The target was an Immunity protein 40 domain-containing protein from Bacteroidales, and the sequence used may represent just one domain of it.

Target sequence: MEIEKAIKETGINRYYSLKDLYGYENDTFVFPKEEAIKIINFLREDFFPVTGLSLWILNGNDCKVGCAWWHCDEIENENPYSHLKRSCDTAIKYIEDITDDSQKDNFLWEIDFSRMKA

The starting design was a 74-residue minibinder: NLPKKLFVAPGGLKNGITLDFDKYSKEELIEILEIVIESMDEFVEKKFPNDKEKIKAFEELREELEDIIEELRQ

Here is the predicted structure of the unmutated complex.
């Protein structure tokens, strides 16, 4: 599943491409706090665990990587549905815990995810 | 040219920490920044060791942090 489907299905209208903001060769989309949470909720419902988060800090028409990162690996013998729920719920909590209201518009989240193993 | 504050939240730190450069000693700031860099390098190597664009972006951050450490050592 491509992130563009999640953008379309959630109806979010505020998101950015690292191709535009940083100069990546291809589109890699990053999201403010509220939009990132909507994307992660869609990923959870569509069975895509969140494996990593990276922070980008928006400054005008540019961005750079911030000092925040997070990952959520599978635990040995973990039920796949448990990893799905844990990864998505704790990703949301991480974004909520570190994004103050004053930073909600310039903290942009890059979301790494995978398809849940059956 | 030290910043006044730097927000850091490596590796799932619950609320992050705003490093107030006026409230910590130079030695404490250097120690914390070295831990942040180590955590960053581990994250990059684990999650995207072959993503040249993302590696370059994190190397730019690393250089910024190392410049801060060098300034603190002055």
């Amino acid at each position: 599943m491509e992130i563009e489907k999640a953008i379309k299905e959630t109806g979010i209208n505020r998101y950015y491409s690292l191709k535009d903001l940083y100069g990546y060769e291809n589109d890699t989309f990053v999201f403010p706090k509220e939009e990132a949470i909507k994307i992660i909720n869609f990923l959870r419902e569509d069975f895509f665990p969140v494996t990593g988060l990276s922070l980008w800090i928006l400054n005008g028409n540019d961005c750079k990587v911030g000092c925040a990162w997070w990952h959520c690996d599978e635990i040995e013998n973990e039920n796949p549905y448990s990893h799905l729920k844990r990864s998505c719920d704790t990703a949301i909590k991480y974004i909520e815990d570190i994004t103050d209201d004053s930073q909600k518009d310039n903290f942009l989240w890059e979301i790494d995810f995978s398809r849940m193993k059956a | 040219n030290l910043p006044k504050k730097l927000f850091v939240a490596p590796g799932g730190l619950k609320n992050g920490i705003t490093l107030d450069f006026d409230k910590y000693s130079k030695e404490e700031l250097i120690e914390i920044l070295e831990i942040v860099i180590e955590s960053m390098d581990e994250f990059v190597e684990k999650k995207f060791p072959n993503d040249k664009e993302k590696i370059k972006a994190f190397e730019e951050l690393r250089e910024e942090l190392e410049d801060i450490i060098e300034e603190l050592r002055q």

The site lay mainly on the target's strands, including W56, V65, C67, W69, H71, F107 and the acidic E110 and D112. Helices contributed Y22, Y94 and I98, and loops added Y24 and D73. The binder faced this surface with its first strand, a loop and two helices. All structures and outcomes described here were computed, and none was confirmed by experiment. Each variant was made from the running best and compared with it.

The first variant combined K14E in the binder's loop with K26N in its first helix. K14 had only grazed target K93, D97 and I98, and K26 had no lasting contact. The pair was predicted to be tolerated, without gain, and was not kept. Neither new residue engaged the target, which suggested that both positions were peripheral.

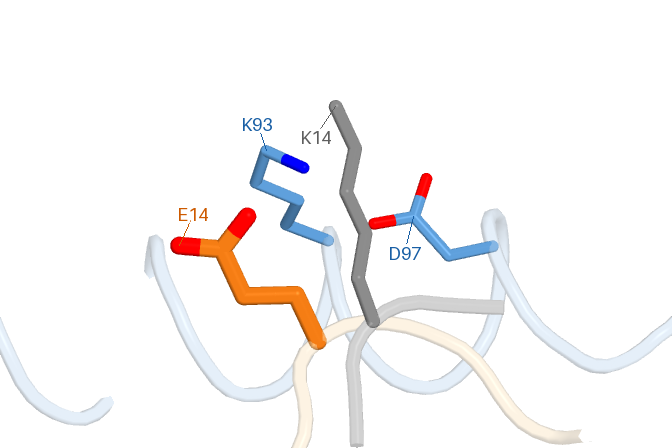
Binder swap K14E near target K93 and D97, with the old side chain in gray, the new one in orange and target residues in blue. Each close-up shows one of several predicted models, with close polar atoms joined by dashes; the discussion ignores those that don't recur across predictions.

F7H replaced a strand phenylalanine that rested against target I98 and F107. The prediction was neutral, leaving the starting design in place. Histidine merely brushed target C67 and I98, and binder S39 lost its packing against target W69. The phenylalanine's hydrophobic contacts thus appeared dispensable.

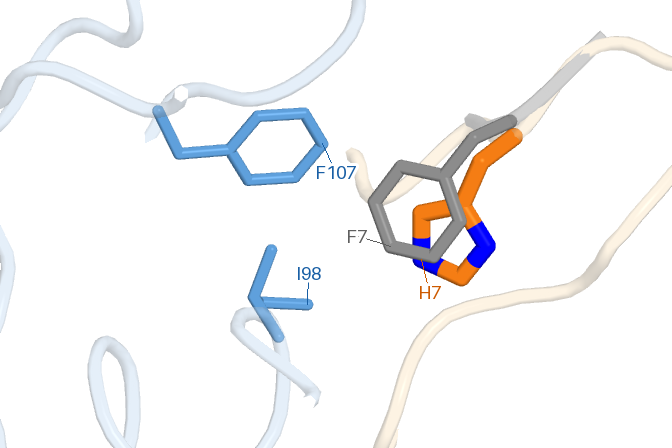
Binder swap F7H with target I98 and F107.

Further along the strand, A9G removed the methyl group from a residue that touched target A68 and I98 and hydrogen-bonded through its backbone to C67 and Y94. It was predicted to be tolerated and was not adopted. Glycine retained only the bond to the backbone of target C67, an interaction that requires no side chain.

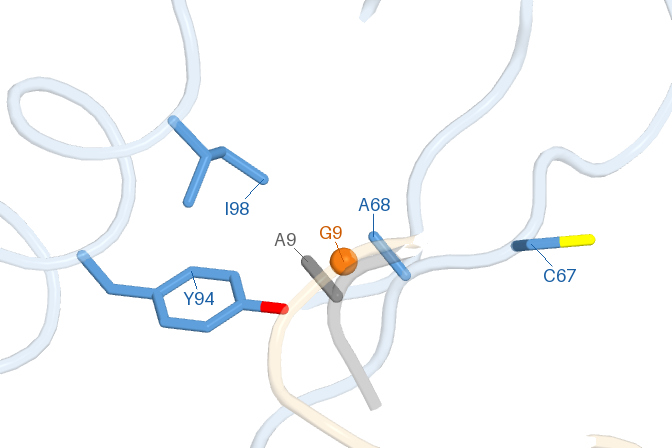
Binder swap A9G with target C67, A68, Y94 and I98.

A9F put a large ring on the same alanine, beside target A68 and I98. This too was predicted to be neutral, so alanine stayed. Phenylalanine reproduced the original contacts, while binder F7 exchanged target I98 for Q103. Taken with the glycine result, this suggested that backbone pairing mattered more here than side-chain size.

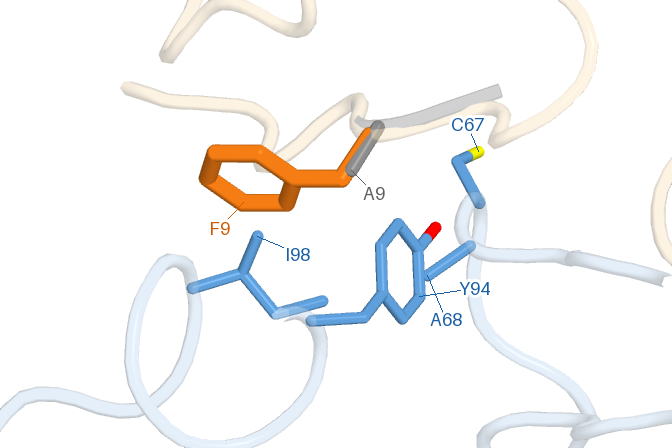
Binder swap A9F with target C67, A68, Y94 and I98.

In the second helix, L65I altered a leucine lying against target C67. The swap was predicted to be tolerated but did not displace the running best. Isoleucine, which branches closer to the backbone, scarcely reached the cysteine, so close packing there seemed unnecessary.

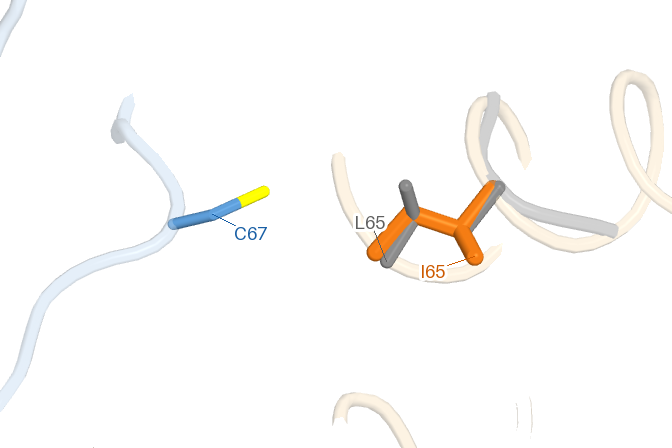
Binder swap L65I beside target C67.

P10M and L13G changed the loop, where P10 leaned on target W69 and L13 skimmed target Y94. Their joint effect was predicted to be neutral, and neither was retained. Methionine maintained the tryptophan contact, probably by offering another nonpolar surface, and glycine stayed at the fringe of the tyrosine.

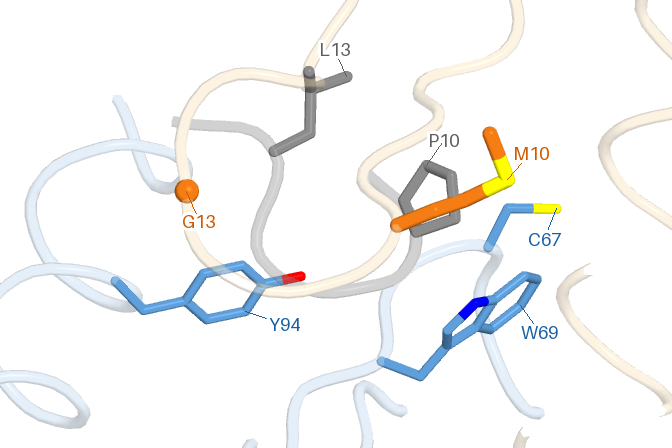
Binder swaps P10M and L13G with target C67, W69 and Y94.

The next variant paired P10L with K54V in the second helix. The proline had touched target W69, and the lysine had formed salt bridges with target E110 and D112. The combination was predicted to be severely damaging and was discarded. In a shifted pose, binder L10 had no stable partner, V54 met target V65, and A9 lost its backbone bond to target C67. Binder K47 took over the acidic pair. Removing the lysine's charge may have driven this rearrangement, although the leucine could also have contributed.

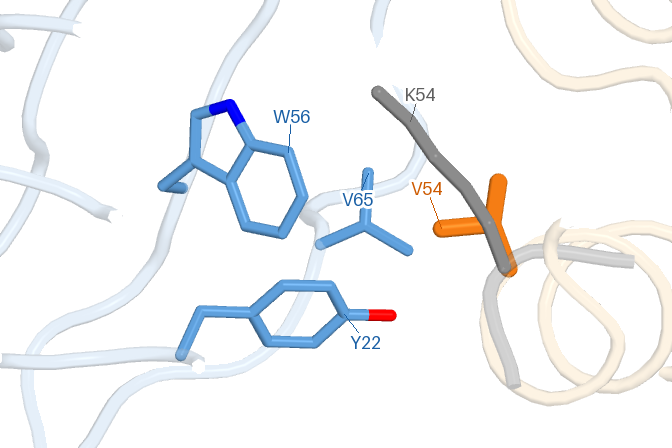
Binder swap K54V with target Y22, W56 and V65, the old binder superimposed on the new pose.

P10V in the loop and M40S in the first helix replaced two residues that both contacted target W69. This variant was predicted to be advantageous and became the running best. Both new residues still met the tryptophan, and valine also reached target A68. Binder V36 gained target C67 and binder L61 gained W69, although G11 lost its backbone bond to that tryptophan. A shorter side chain at position 40 may have let the helices settle closer, but neither swap was tested alone.

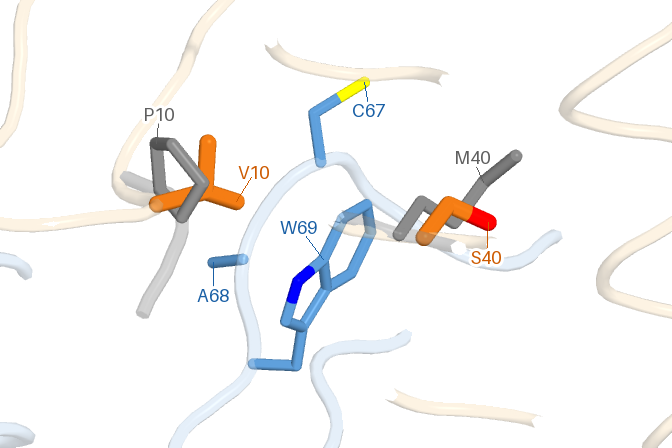
Binder swaps P10V and M40S with target C67, A68 and W69.

On this new background, F43T in the first helix accompanied L65F. F43 had lain against target W69 and H71, and L65 against target C67. The pair was predicted to be damaging and was dropped. Threonine touched and hydrogen-bonded to the tryptophan but no longer reached the histidine, while F65 kept the cysteine contact. Reduced nonpolar coverage at position 43 was a plausible cause, as was added bulk at 65.

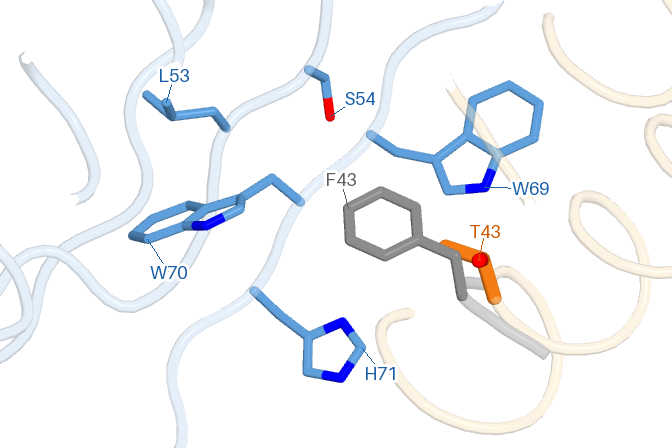
Binder swap F43T with target S54, W69, W70 and H71.

V10L and L61H exchanged the loop valine, which touched target A68 and W69, and a second-helix leucine that touched target C67 and W69. They were predicted to be strongly damaging, and the running best stood. L10 now met target C67, H61 met target V65 and C67, and binder F7 left target I98 and F107. Neither new residue covered the tryptophan, a loss that may explain the result without assigning it to either swap.

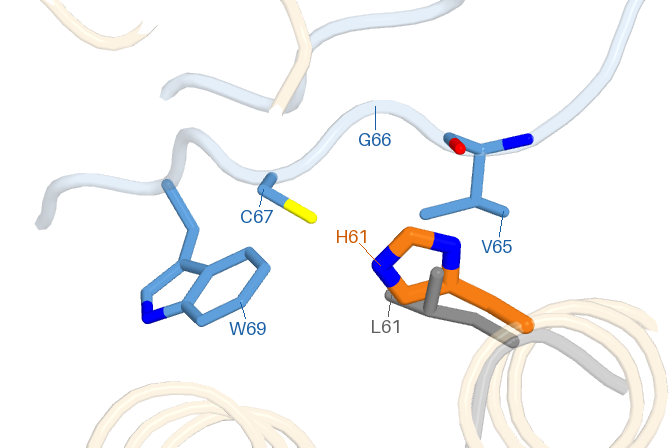
Binder swap L61H with target V65, G66, C67 and W69.

F7Y added a hydroxyl to the strand ring that contacted target I98 and F107. Predicted to be tolerated, it brought no advantage and was not carried forward. Tyrosine held both contacts, consistent with a position that accepted several kinds of ring.

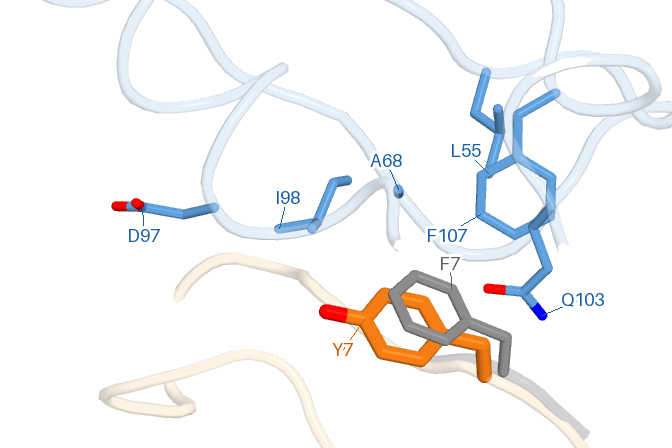
Binder swap F7Y with target D97, I98, Q103 and F107.

F43W and L65M changed the ring beside target W69 and H71 and the leucine beside target C67. The variant was predicted to be damaging and was set aside. Both new residues preserved those contacts, and W43 added target W70. However, binder V36 lost target W69 and binder K47 lost target H71. The larger ring may have crowded its neighbors, though a contribution from methionine could not be excluded.

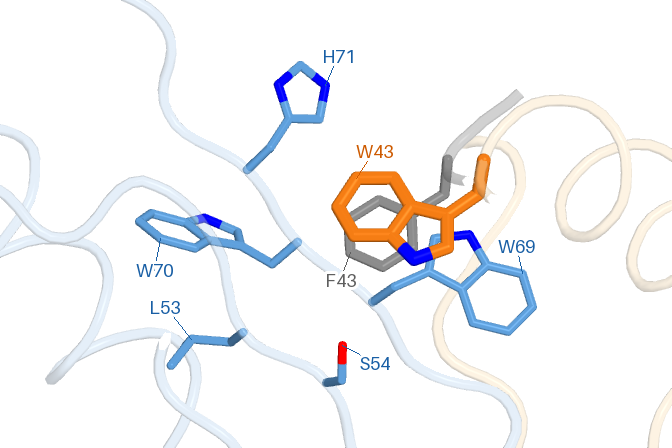
Binder swap F43W with target S54, W69, W70 and H71.

F43L then changed the same phenylalanine, with its contacts to target W69 and H71, on its own. The effect was predicted to be neutral, and phenylalanine remained. Leucine held only the tryptophan, implying that a medium-sized hydrophobic side chain sufficed without an aromatic ring.

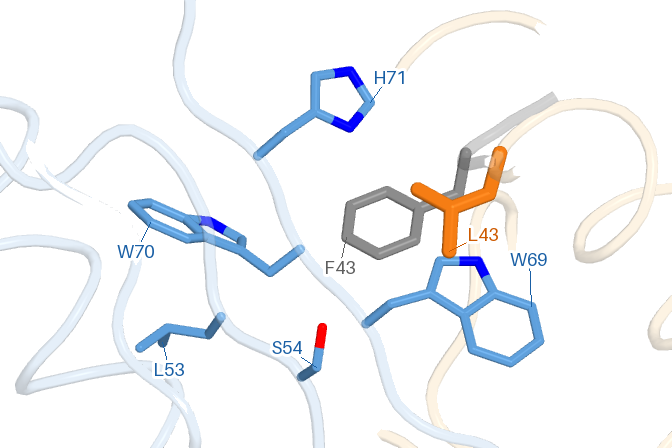
Binder swap F43L with target S54, W69, W70 and H71.

F58M replaced a second-helix ring spanning target V65 and W69. This single swap was predicted to be damaging and was rejected. Methionine kept the tryptophan but lost the valine, which binder L61 picked up. A flexible chain probably filled this space less well than a broad, rigid ring.

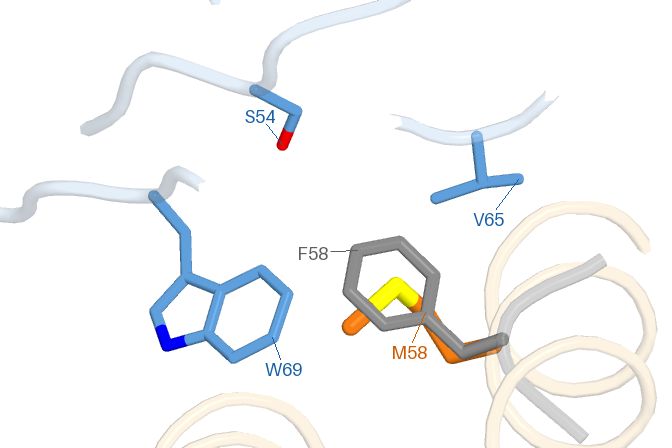
Binder swap F58M with target S54, V65 and W69.

V36F and L61D altered one residue in each helix, both previously nestled against target C67 and W69. The pair was predicted to be severely damaging and was not kept. The binder could no longer be placed reliably, so no new contacts could be assigned. Burying a carboxylate is costly and phenylalanine might have overfilled the valine's space, so either could have been responsible.

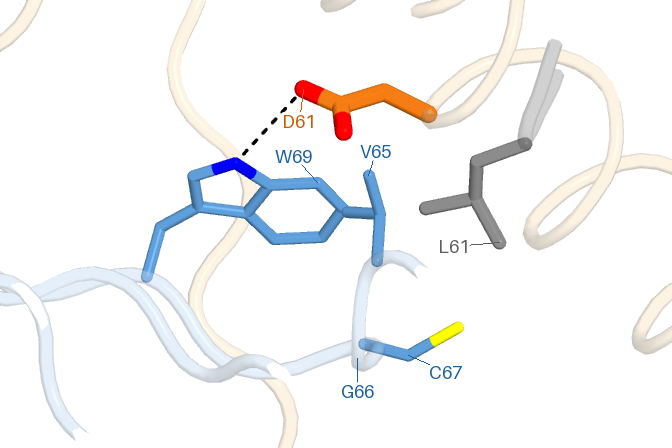
Binder swap L61D with target V65, G66, C67 and W69.

G11P replaced a loop glycine that had no persistent target contact in the running best. It was predicted to be advantageous and was carried forward with P10V and M40S. Proline lay against target W69, while binder A9 gained a backbone bond to that tryptophan and packing against target Y94. Proline likely helped by adding nonpolar surface and by restraining the loop in a shape suited to strand pairing.

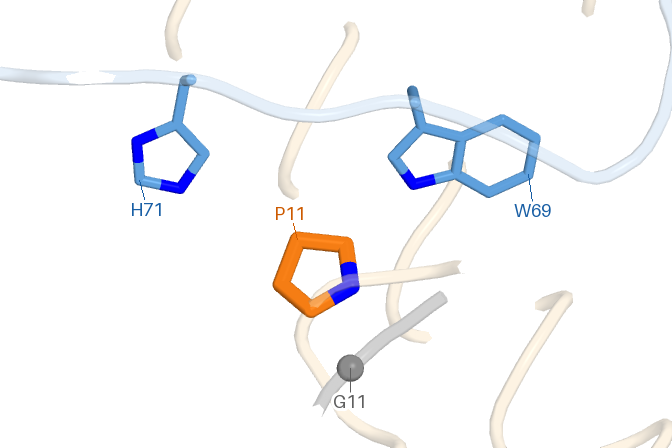
Binder swap G11P with target W69 and H71.

F43Y was next combined with A57K in the second helix. F43 had contacted target W69 and H71, and A57 had sat against target Y22 and W56. Together they were predicted to be damaging, and neither was adopted. Tyrosine kept target W69 and hydrogen-bonded to target S54 and the L53 backbone, while lysine met target Y24 and W56. Binder K47 lost its salt bridge to target D73. The new hydrogen bonds apparently did not offset the disruption, whichever swap caused it.

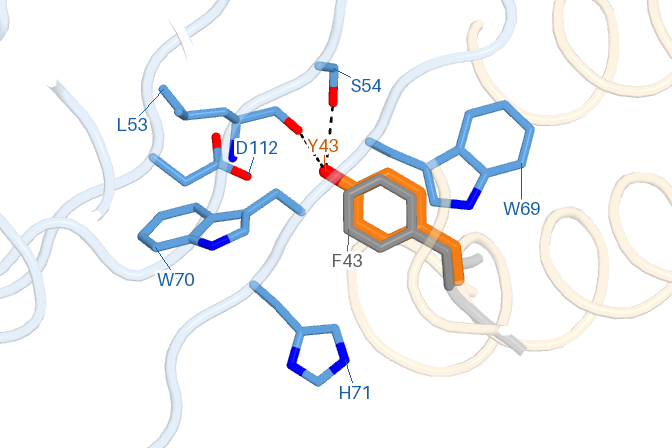
Binder swap F43Y with target L53, S54, W69 and H71.

V10E introduced a charge where the loop valine touched target W69. The swap was predicted to be highly damaging, so valine stayed. Glutamate still reached the tryptophan, but binder A9 lost its backbone bonds to target W69 and Y94, and binder L6 left target C67. A carboxylate in these nonpolar surroundings probably disturbed the adjoining strand.

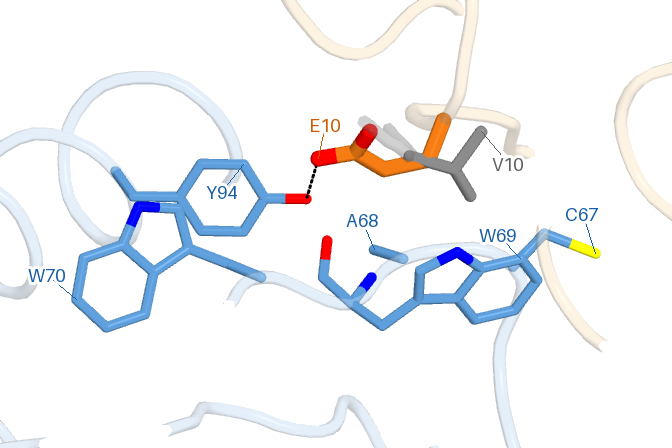
Binder swap V10E with target C67, A68, W69 and Y94.

A57F enlarged the alanine facing target Y22 and W56. It was predicted to be severely damaging and was discarded. The ring contacted target Y24, W56 and V65, while binder K54 lost its hydrogen bonds to target Y24 and S54 and its packing against E110. As the lysine variant had also suggested, there seemed to be little room at position 57.

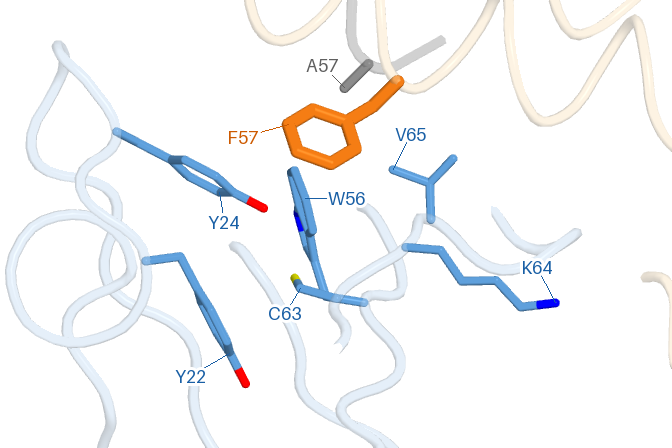
Binder swap A57F with target Y22, Y24, W56 and V65.

The best design overall therefore carried P10V, G11P and M40S. Its interface was modelled with confidence and was predicted to be far better than that of the starting design.

Final sequence: NLPKKLFVAVPGLKNGITLDFDKYSKEELIEILEIVIESSDEFVEKKFPNDKEKIKAFEELREELEDIIEELRQ

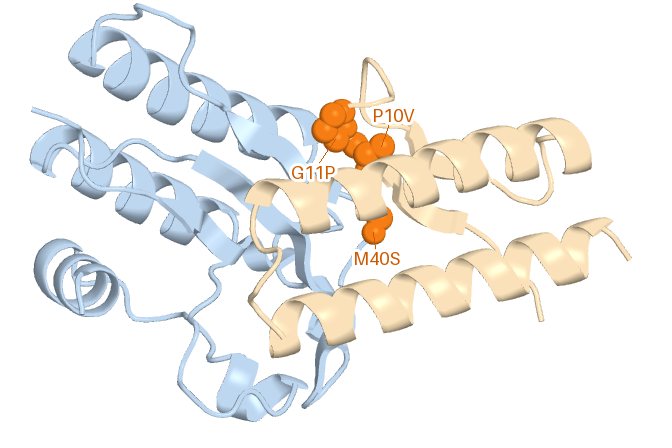
The final complex, with the target in pale blue, the binder in pale orange and the side chains changed by P10V, G11P and M40S as orange spheres.

For this target, the predictions favored a binder that surrounded W69 and neighboring C67 with well-fitted, mostly nonpolar side chains while pairing a strand with their backbone. On the binder, this meant valine and proline at loop positions 10 and 11, valine at 36, phenylalanine or leucine at 43, phenylalanine at 58 and leucine at 61. A small serine at 40 was favored in combination with V10. Around this core, the preferred design kept alanine at 57, lysine at 54 opposite target E110 and D112, and lysines at 46 and 47 opposite target D73, although no variant isolated the value of those charges. Binder positions 7 and 9 were permissive, and 65 accepted isoleucine.

The predictions disfavored a negative charge at binder position 10, a bulky ring at 57 and methionine at 58. Paired swaps also cautioned, less conclusively, against leucine at 10, phenylalanine at 36, polar or oversized residues at 43, loss of the lysine at 54 and polar residues at 61. Added contacts tended to be favorable only when the strand pairing and the packing around the target's tryptophan were preserved.